Designing a minibinder against a bacterial cupin domain protein

The target is a cupin domain protein from bacteria.

Target sequence: MFGRAEKSVKLPTFTGNAFVNDILDFPNSAKAPNLHYVVFEPGVINNWHVHEGGQILIATAGVGFHQMEGEEVQVLRPGDVAICPPGKKHWHGGSRSSRFAHIAANVLLEKNGVQWLDPVLDKVRESAENRTLKPKSERK

Starting binder sequence: SLDPYGFYRARVRFRLVDKNDPSKVYTYEFELEYDEGVDLKDIIRKIFALLDNEGYYLESIEVEEI

Every structure and outcome here comes from computation, not from measurement.

1. What happens with Tyr34→Gln, in the binder's second strand? Prediction: The variant scores below the starting design. The tyrosine rests against target Thr60, whereas glutamine only grazes Thr60 and Ala61. Next door, binder Asp35 loses its hydrogen bond to the target's Gly62 backbone, so the ring may also steady the adjoining loop. Tyr34 stays.

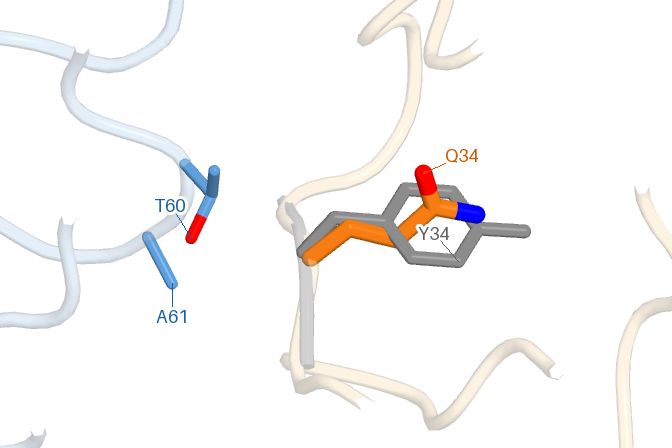
Tyr34→Gln near target Thr60 and Ala61, with the old side chain in gray, the new one in orange and target residues in blue. Each close-up shows one of several predicted models, with close polar atoms joined by dashes; a bond that most other predictions lack is treated as absent in the text.

2. How does Asp35→Leu fare in that loop? Prediction: It falls far below the start and is dropped. Asp35 makes a backbone-to-backbone hydrogen bond with target Thr60, bonds to the Gly62 backbone and touches Ala61 and Pro78. With leucine, the binder cannot be placed reliably, perhaps because a greasy side chain is a poor partner for polar backbone groups.

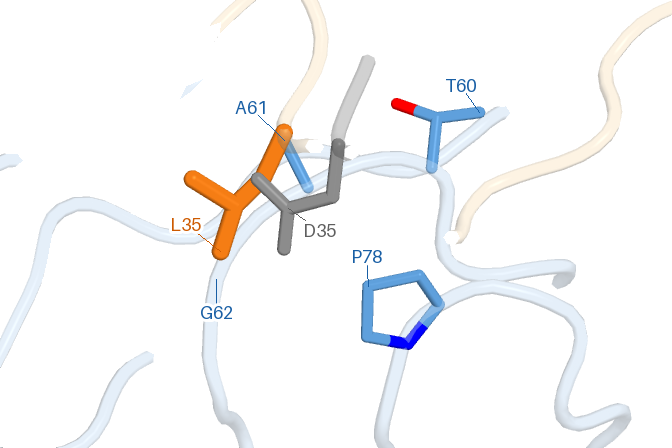
Asp35→Leu, laid onto the earlier design's pose, with target Thr60, Ala61, Gly62 and Pro78.

3. Does Val38→Ile, further along the loop, make a difference? Prediction: It scores about level with the start. Both branched side chains lie against target Pro78, and the extra carbon finds no new partner. Valine is retained.

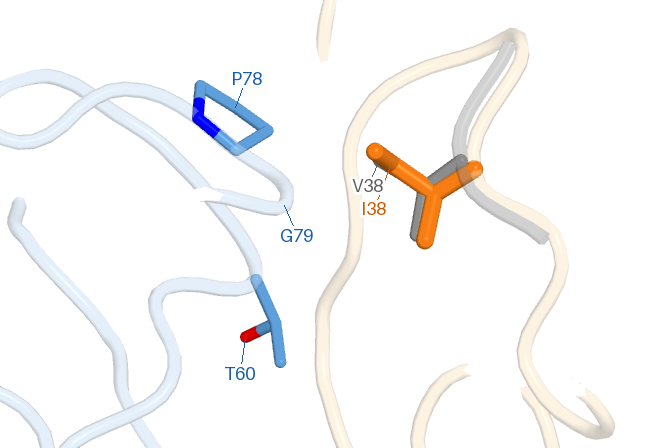
Val38→Ile beside target Thr60, Pro78 and Gly79.

4. What about Arg9→Tyr in the first strand, together with Ile47→Met in the helix? Prediction: The pair scores above the start and becomes the best design so far. Tyr9 leans on target Arg4, where arginine had brought two positive charges close. Met47 keeps isoleucine's contacts with target Ile58 and Ile103 and adds Leu35, Ile56, Ala104 and Ala105. A longer, flexible side chain seems to suit this hydrophobic sheet, though this variant alone cannot separate the two substitutions.

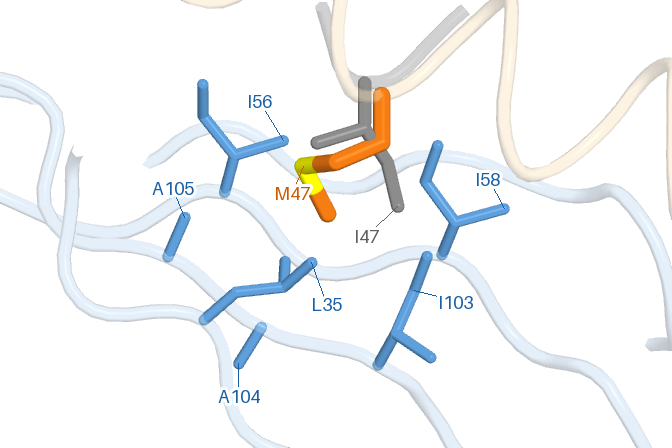
Ile47→Met among target Leu35, Ile56, Ile58, Ile103, Ala104 and Ala105.

5. What do Tyr28→Ala and Glu31→Ser do in the second strand? Prediction: They score below the best design so far, and neither is kept. Tyr28 covers target Ile23 and Leu24, while alanine scarcely reaches Ile23. Glu31 touches target Arg4 and pairs its backbone with Gly3, while serine only brushes Asn21 and Tyr37. Either loss could account for the drop.

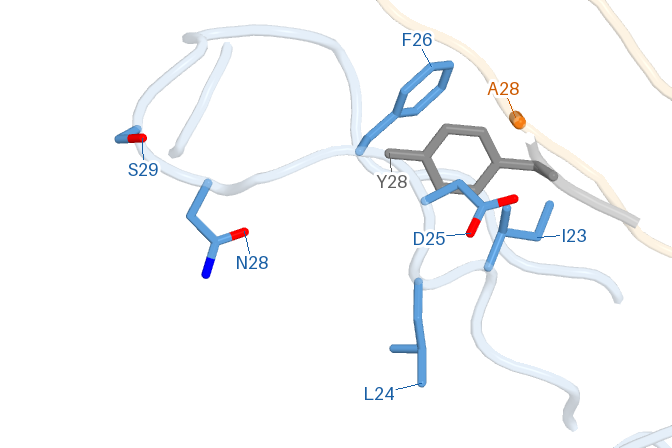
Tyr28→Ala with nearby target residues, including Ile23, Leu24 and Phe26.

6. How does the helix respond to Ile43→Asn? Prediction: The score comes in below the best design so far. Isoleucine spans target Ile58, Thr60 and Ile103, but asparagine retains only Ile58. A polar amide is probably ill suited to this largely hydrophobic surface, and Ile43 stays.

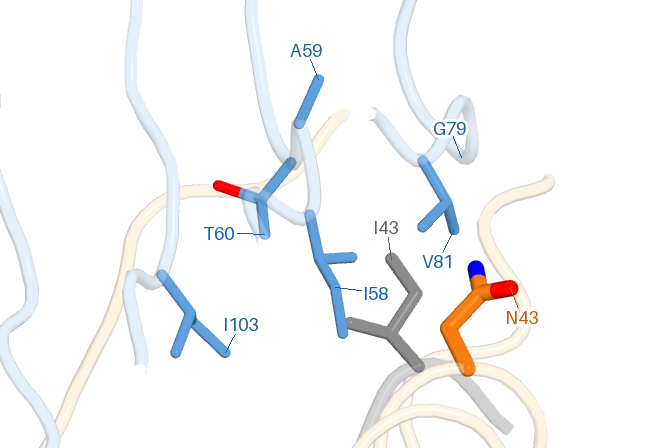
Ile43→Asn facing target Ile58, Thr60, Val81 and Ile103.

7. What if Tyr9→Arg restores the original first-strand residue? Prediction: This variant scores above the best design so far and replaces it. Tyrosine's contact with target Arg4 gives way to a salt bridge with target Glu6, which may explain the gain. Ile47→Met is now the only difference from the start, so it earns the credit for variant 4.

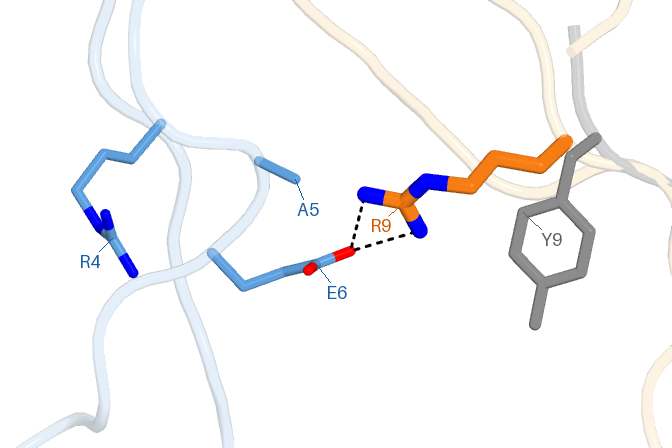
Tyr9→Arg alongside target Arg4, Ala5 and Glu6.

8. Where do Phe14→His in the first strand and Tyr56→Lys in the third leave the design? Prediction: Far below the best design so far, so both are discarded. Phe14 touches target Leu35, whereas the more polar histidine finds no lasting partner. Neither residue at binder position 56 holds a steady contact. The lost hydrophobic packing is a plausible cause, but the lysine may contribute.

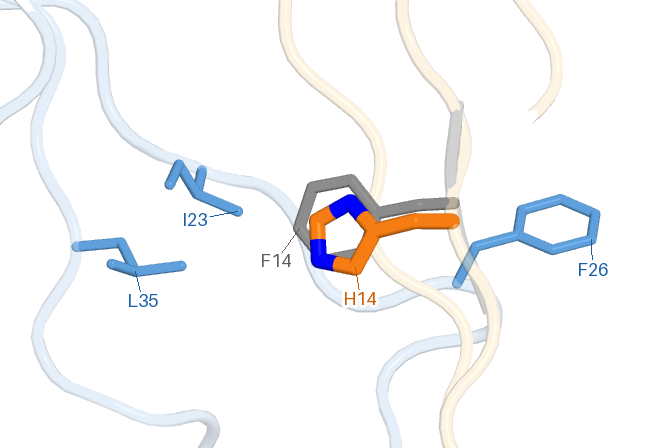
Phe14→His near target Ile23, Phe26 and Leu35.

9. What is the effect of Tyr28→Leu in the second strand? Prediction: It scores far below the best design so far. Here tyrosine only skims target Ile23, Leu24, Phe26 and Pro27, while leucine settles against Phe2 and Leu24, so local contacts do not explain the fall. The binder may shift, since its Arg9, Ile43 and Lys46 lose target Glu6, Ile103 and Ile58, respectively. Tyr28 stays.

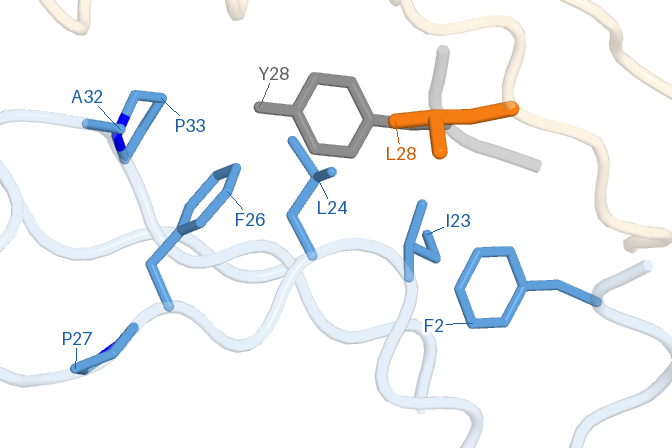
Tyr28→Leu with target Phe2, Ile23, Leu24, Phe26 and Pro27.

10. How does Arg9→Tyr combine with Leu50→Ser in the helix? Prediction: Together they land far below the best design so far and are set aside. Tyr9 trades the salt bridge to target Glu6 for contact with Arg4, reversing variant 7. Leu50 covers target Ile56, Val81 and Ile83, but the small, polar serine reaches only Ile56. Both substitutions probably cost something.

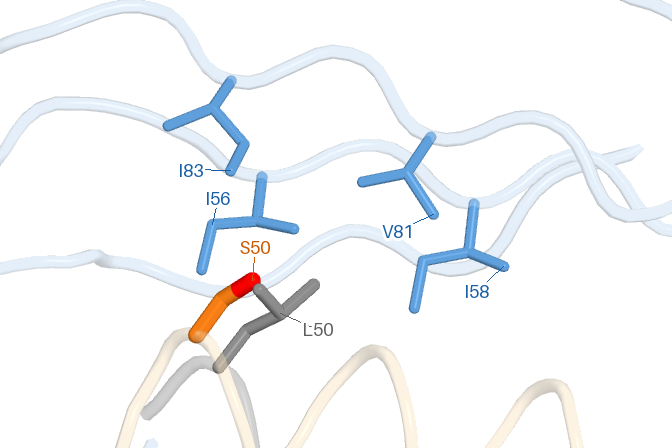
Leu50→Ser opposite target Ile56, Ile58, Val81 and Ile83.

11. What comes of Glu29→Ala in the second strand with Phe48→Trp in the helix? Prediction: The result is far below the best design so far, and neither carries forward. Glu29 hardly meets target Met1, while alanine contacts Phe2. Phe48 sits against target Leu35, but tryptophan merely grazes Leu109. The larger ring may not fit the same space, although its effect is not isolated.

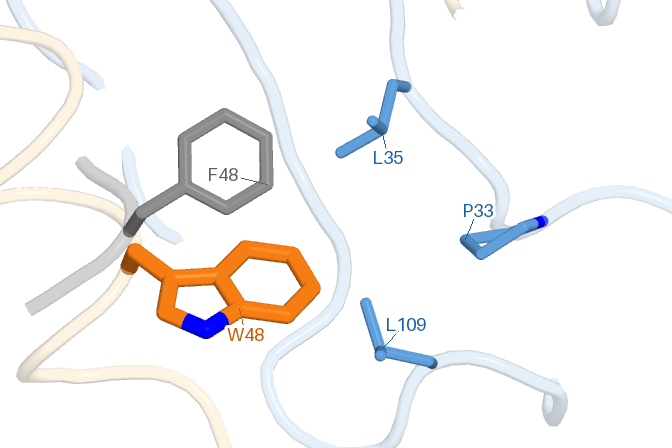
Phe48→Trp near target Pro33, Leu35 and Leu109.

12. And Glu29→Phe with the loop substitution Asp35→Trp? Prediction: This pair scores far below the best design so far and is dropped. No reliable binding arrangement emerges. Glu29 has only a glancing contact with target Met1 to lose, whereas Asp35 hydrogen-bonds to target Thr60 and Gly62. Given variant 2, the bulky residue at position 35 is the likelier cause.

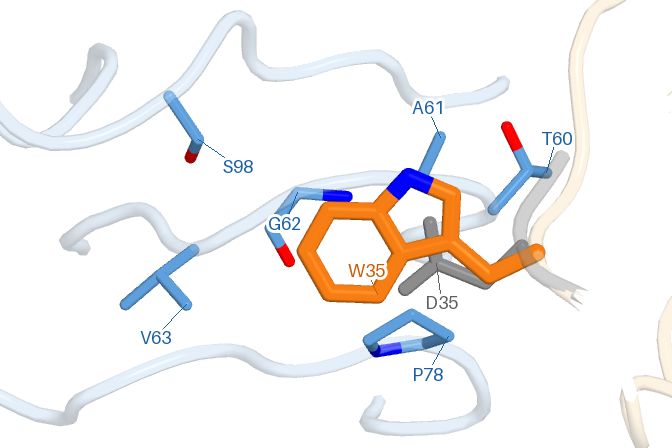
Asp35→Trp among target Thr60, Ala61, Gly62 and Pro78.

13. What follows from Asp3→Asn in the opening loop and Tyr56→Phe in the third strand? Prediction: The score roughly matches the best design so far. Neutral asparagine gives up a salt bridge to target Arg99, while phenylalanine meets target Ala32 where tyrosine had no steady partner. The effects may cancel, or both may be small. Neither substitution is adopted.

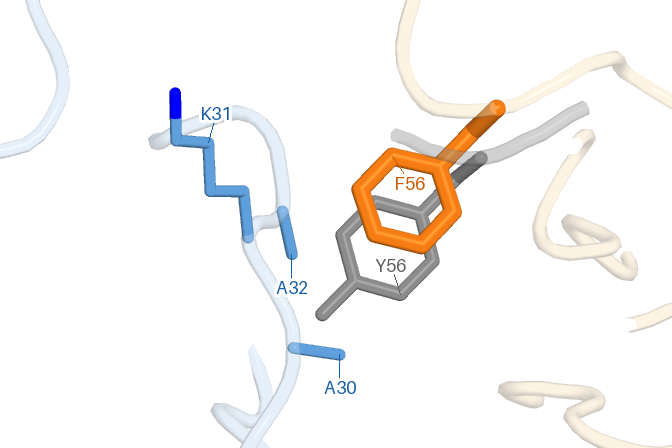
Tyr56→Phe beside target Ala30, Lys31 and Ala32.

14. How do Tyr5→Phe in the opening loop and Leu32→Tyr in the second strand fare? Prediction: They score far below the best design so far, which stands. Beforehand, Tyr5 touches target Pro42, Ser98 and Arg99, and Leu32 touches target Tyr37. Afterward, the binder's placement is too uncertain to read contacts. Crowding by the larger Tyr32 is one possibility, but the hydroxyl lost at position 5 could also matter.

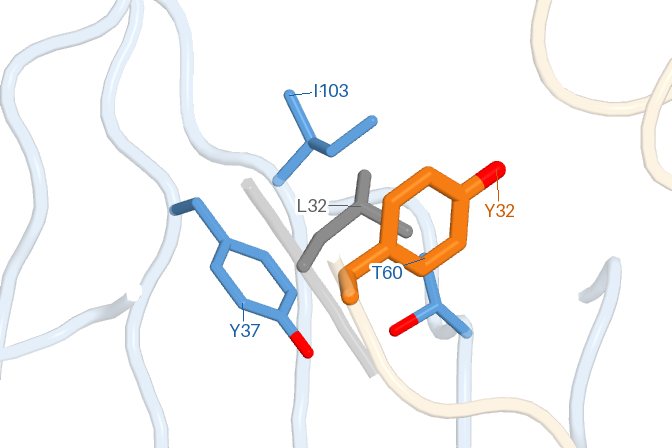
Leu32→Tyr with target Tyr37, Thr60 and Ile103.

15. What does Tyr56→Leu do on its own? Prediction: It puts the variant far below the best design so far. Tyrosine has no stable target contact here and leucine only brushes target Lys31 and Ala32, which explains little, though some helix contacts and the binder's Arg9 salt bridge also vanish. Together with the lysine and phenylalanine variants, this hints that an aromatic ring helps hold the binder's shape. Tyr56 stays.

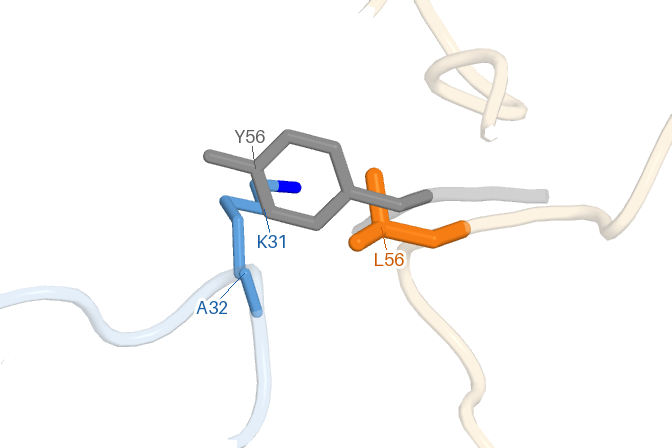
Tyr56→Leu near target Lys31 and Ala32.

16. What happens with two loop substitutions, Asn20→Lys and Asp35→Ser? Prediction: The variant scores above the best design so far, and both carry forward. Binder position 20 has no steady target contact before or after. Ser35 preserves the hydrogen bonds to target Thr60 and Gly62 and the contact with Pro78, though not Ala61. Binder Leu51 and Tyr56 also pick up target Pro33 and Phe26, respectively. A small polar residue appears to suit position 35, but the gain cannot be assigned to serine alone.

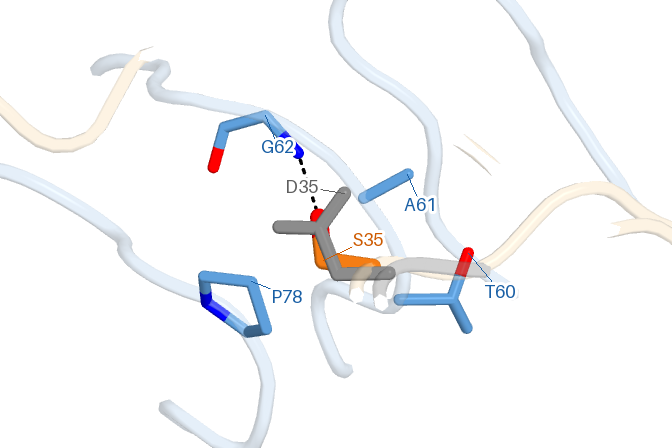
Asp35→Ser with target Thr60, Ala61, Gly62 and Pro78.

17. How about Phe14→Tyr in the first strand with Glu65→Asp in the third? Prediction: Their score is far below the best design so far, so neither is kept. Phe14 contacts target Ile23 and Leu35, while tyrosine exchanges Leu35 for Leu24. Binder position 65 makes no lasting contact either way. The added hydroxyl may push the ring out of its hydrophobic seat.

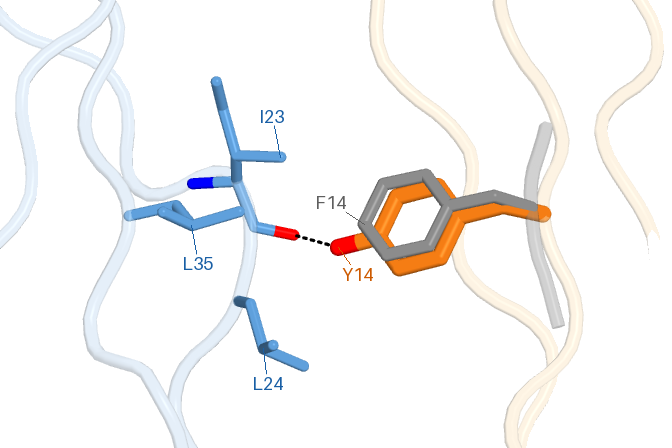
Phe14→Tyr near target Ile23, Leu24 and Leu35.

18. What do Arg9→Trp in the first strand and Glu33→Asp in the second bring? Prediction: A score far below the best design so far, and both are dropped. Arg9 has no steady partner by now, and tryptophan adds contact with target Arg4. Asp33 keeps glutamate's backbone hydrogen bonds to target Tyr37 and Thr60 and its salt bridge to Arg99, and adds a bond to Tyr37. Binder Ile43 loses target Thr60, but the contacts do not explain so large a fall.

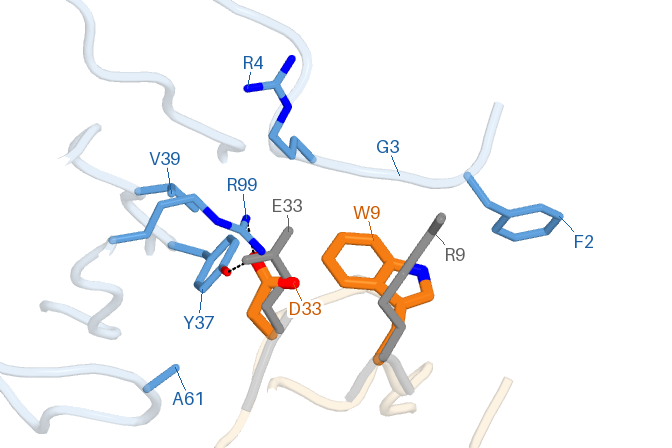
Glu33→Asp and Arg9→Trp with target residues including Arg4, Tyr37 and Arg99.

19. How does Phe14→Tyr fare alongside Lys41→Phe in the helix? Prediction: The combination scores far below the best design so far and is not adopted. Tyr14 hydrogen-bonds to the target's Ile23 backbone instead of packing against Ile23 and Leu35. Neither residue at binder position 41 engages the target steadily. Every replacement tried for Phe14 loses target Leu35, suggesting that this contact matters, though each comes with a second substitution.

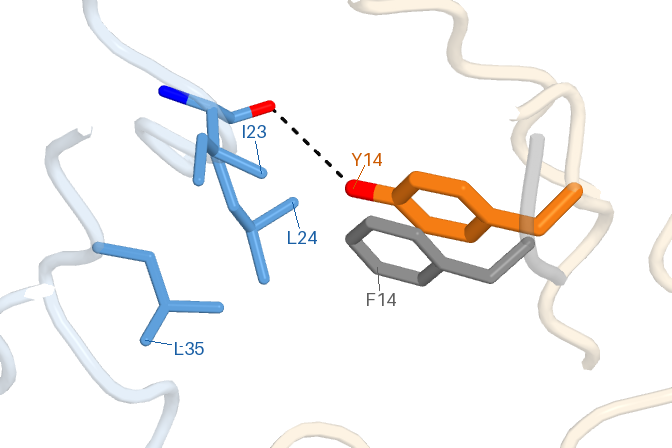
Phe14→Tyr in this variant, with target Ile23, Leu24 and Leu35.

The best design overall is variant 16, which carries Asn20→Lys, Asp35→Ser and Ile47→Met. It scores far above the start, and its interface is predicted with confidence.

Final binder sequence: SLDPYGFYRARVRFRLVDKKDPSKVYTYEFELEYSEGVDLKDIIRKMFALLDNEGYYLESIEVEEI

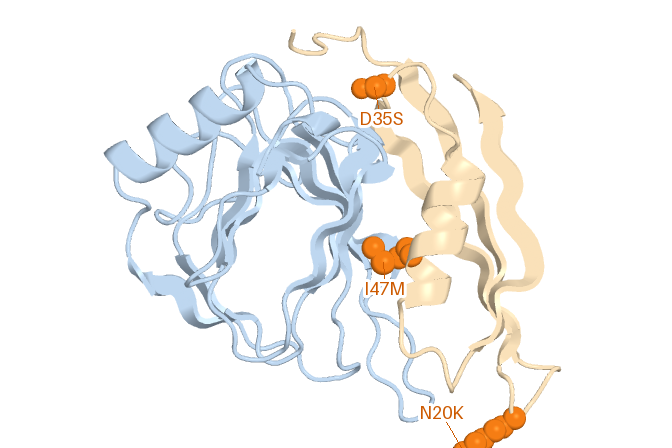
The final complex, with the target in pale blue, the binder in pale orange and side chains that differ from the start as orange spheres.

What does this target want from a binder? The predictions favor hydrophobic coverage of the target's sheet around Leu35, Ile56, Ile58 and Ile103. The binder's helix supplies it, with long, flexible Met47 as the clearest gain, flanked by Ile43 and Leu50. Aromatic rings are favored around target Ile23, Leu24, Phe26 and Pro33: phenylalanine at binder positions 14 and 48, tyrosine at 28, and either at 56.

Around target Thr60, the predictions favor a close fit with backbone hydrogen bonds. That means glutamate at binder position 33, paired with target Arg99, then tyrosine at 34 and a small polar residue at 35. Elsewhere, arginine is preferred to tyrosine at position 9.

The predictions argue against large hydrophobic residues at binder position 35, a polar residue at 43, and removing the rings at 28, 34 or 56. Paired substitutions also suggest, less firmly, avoiding more polar side chains at 14 and 50, larger ones at 32 and 48, and a shorter one at 33.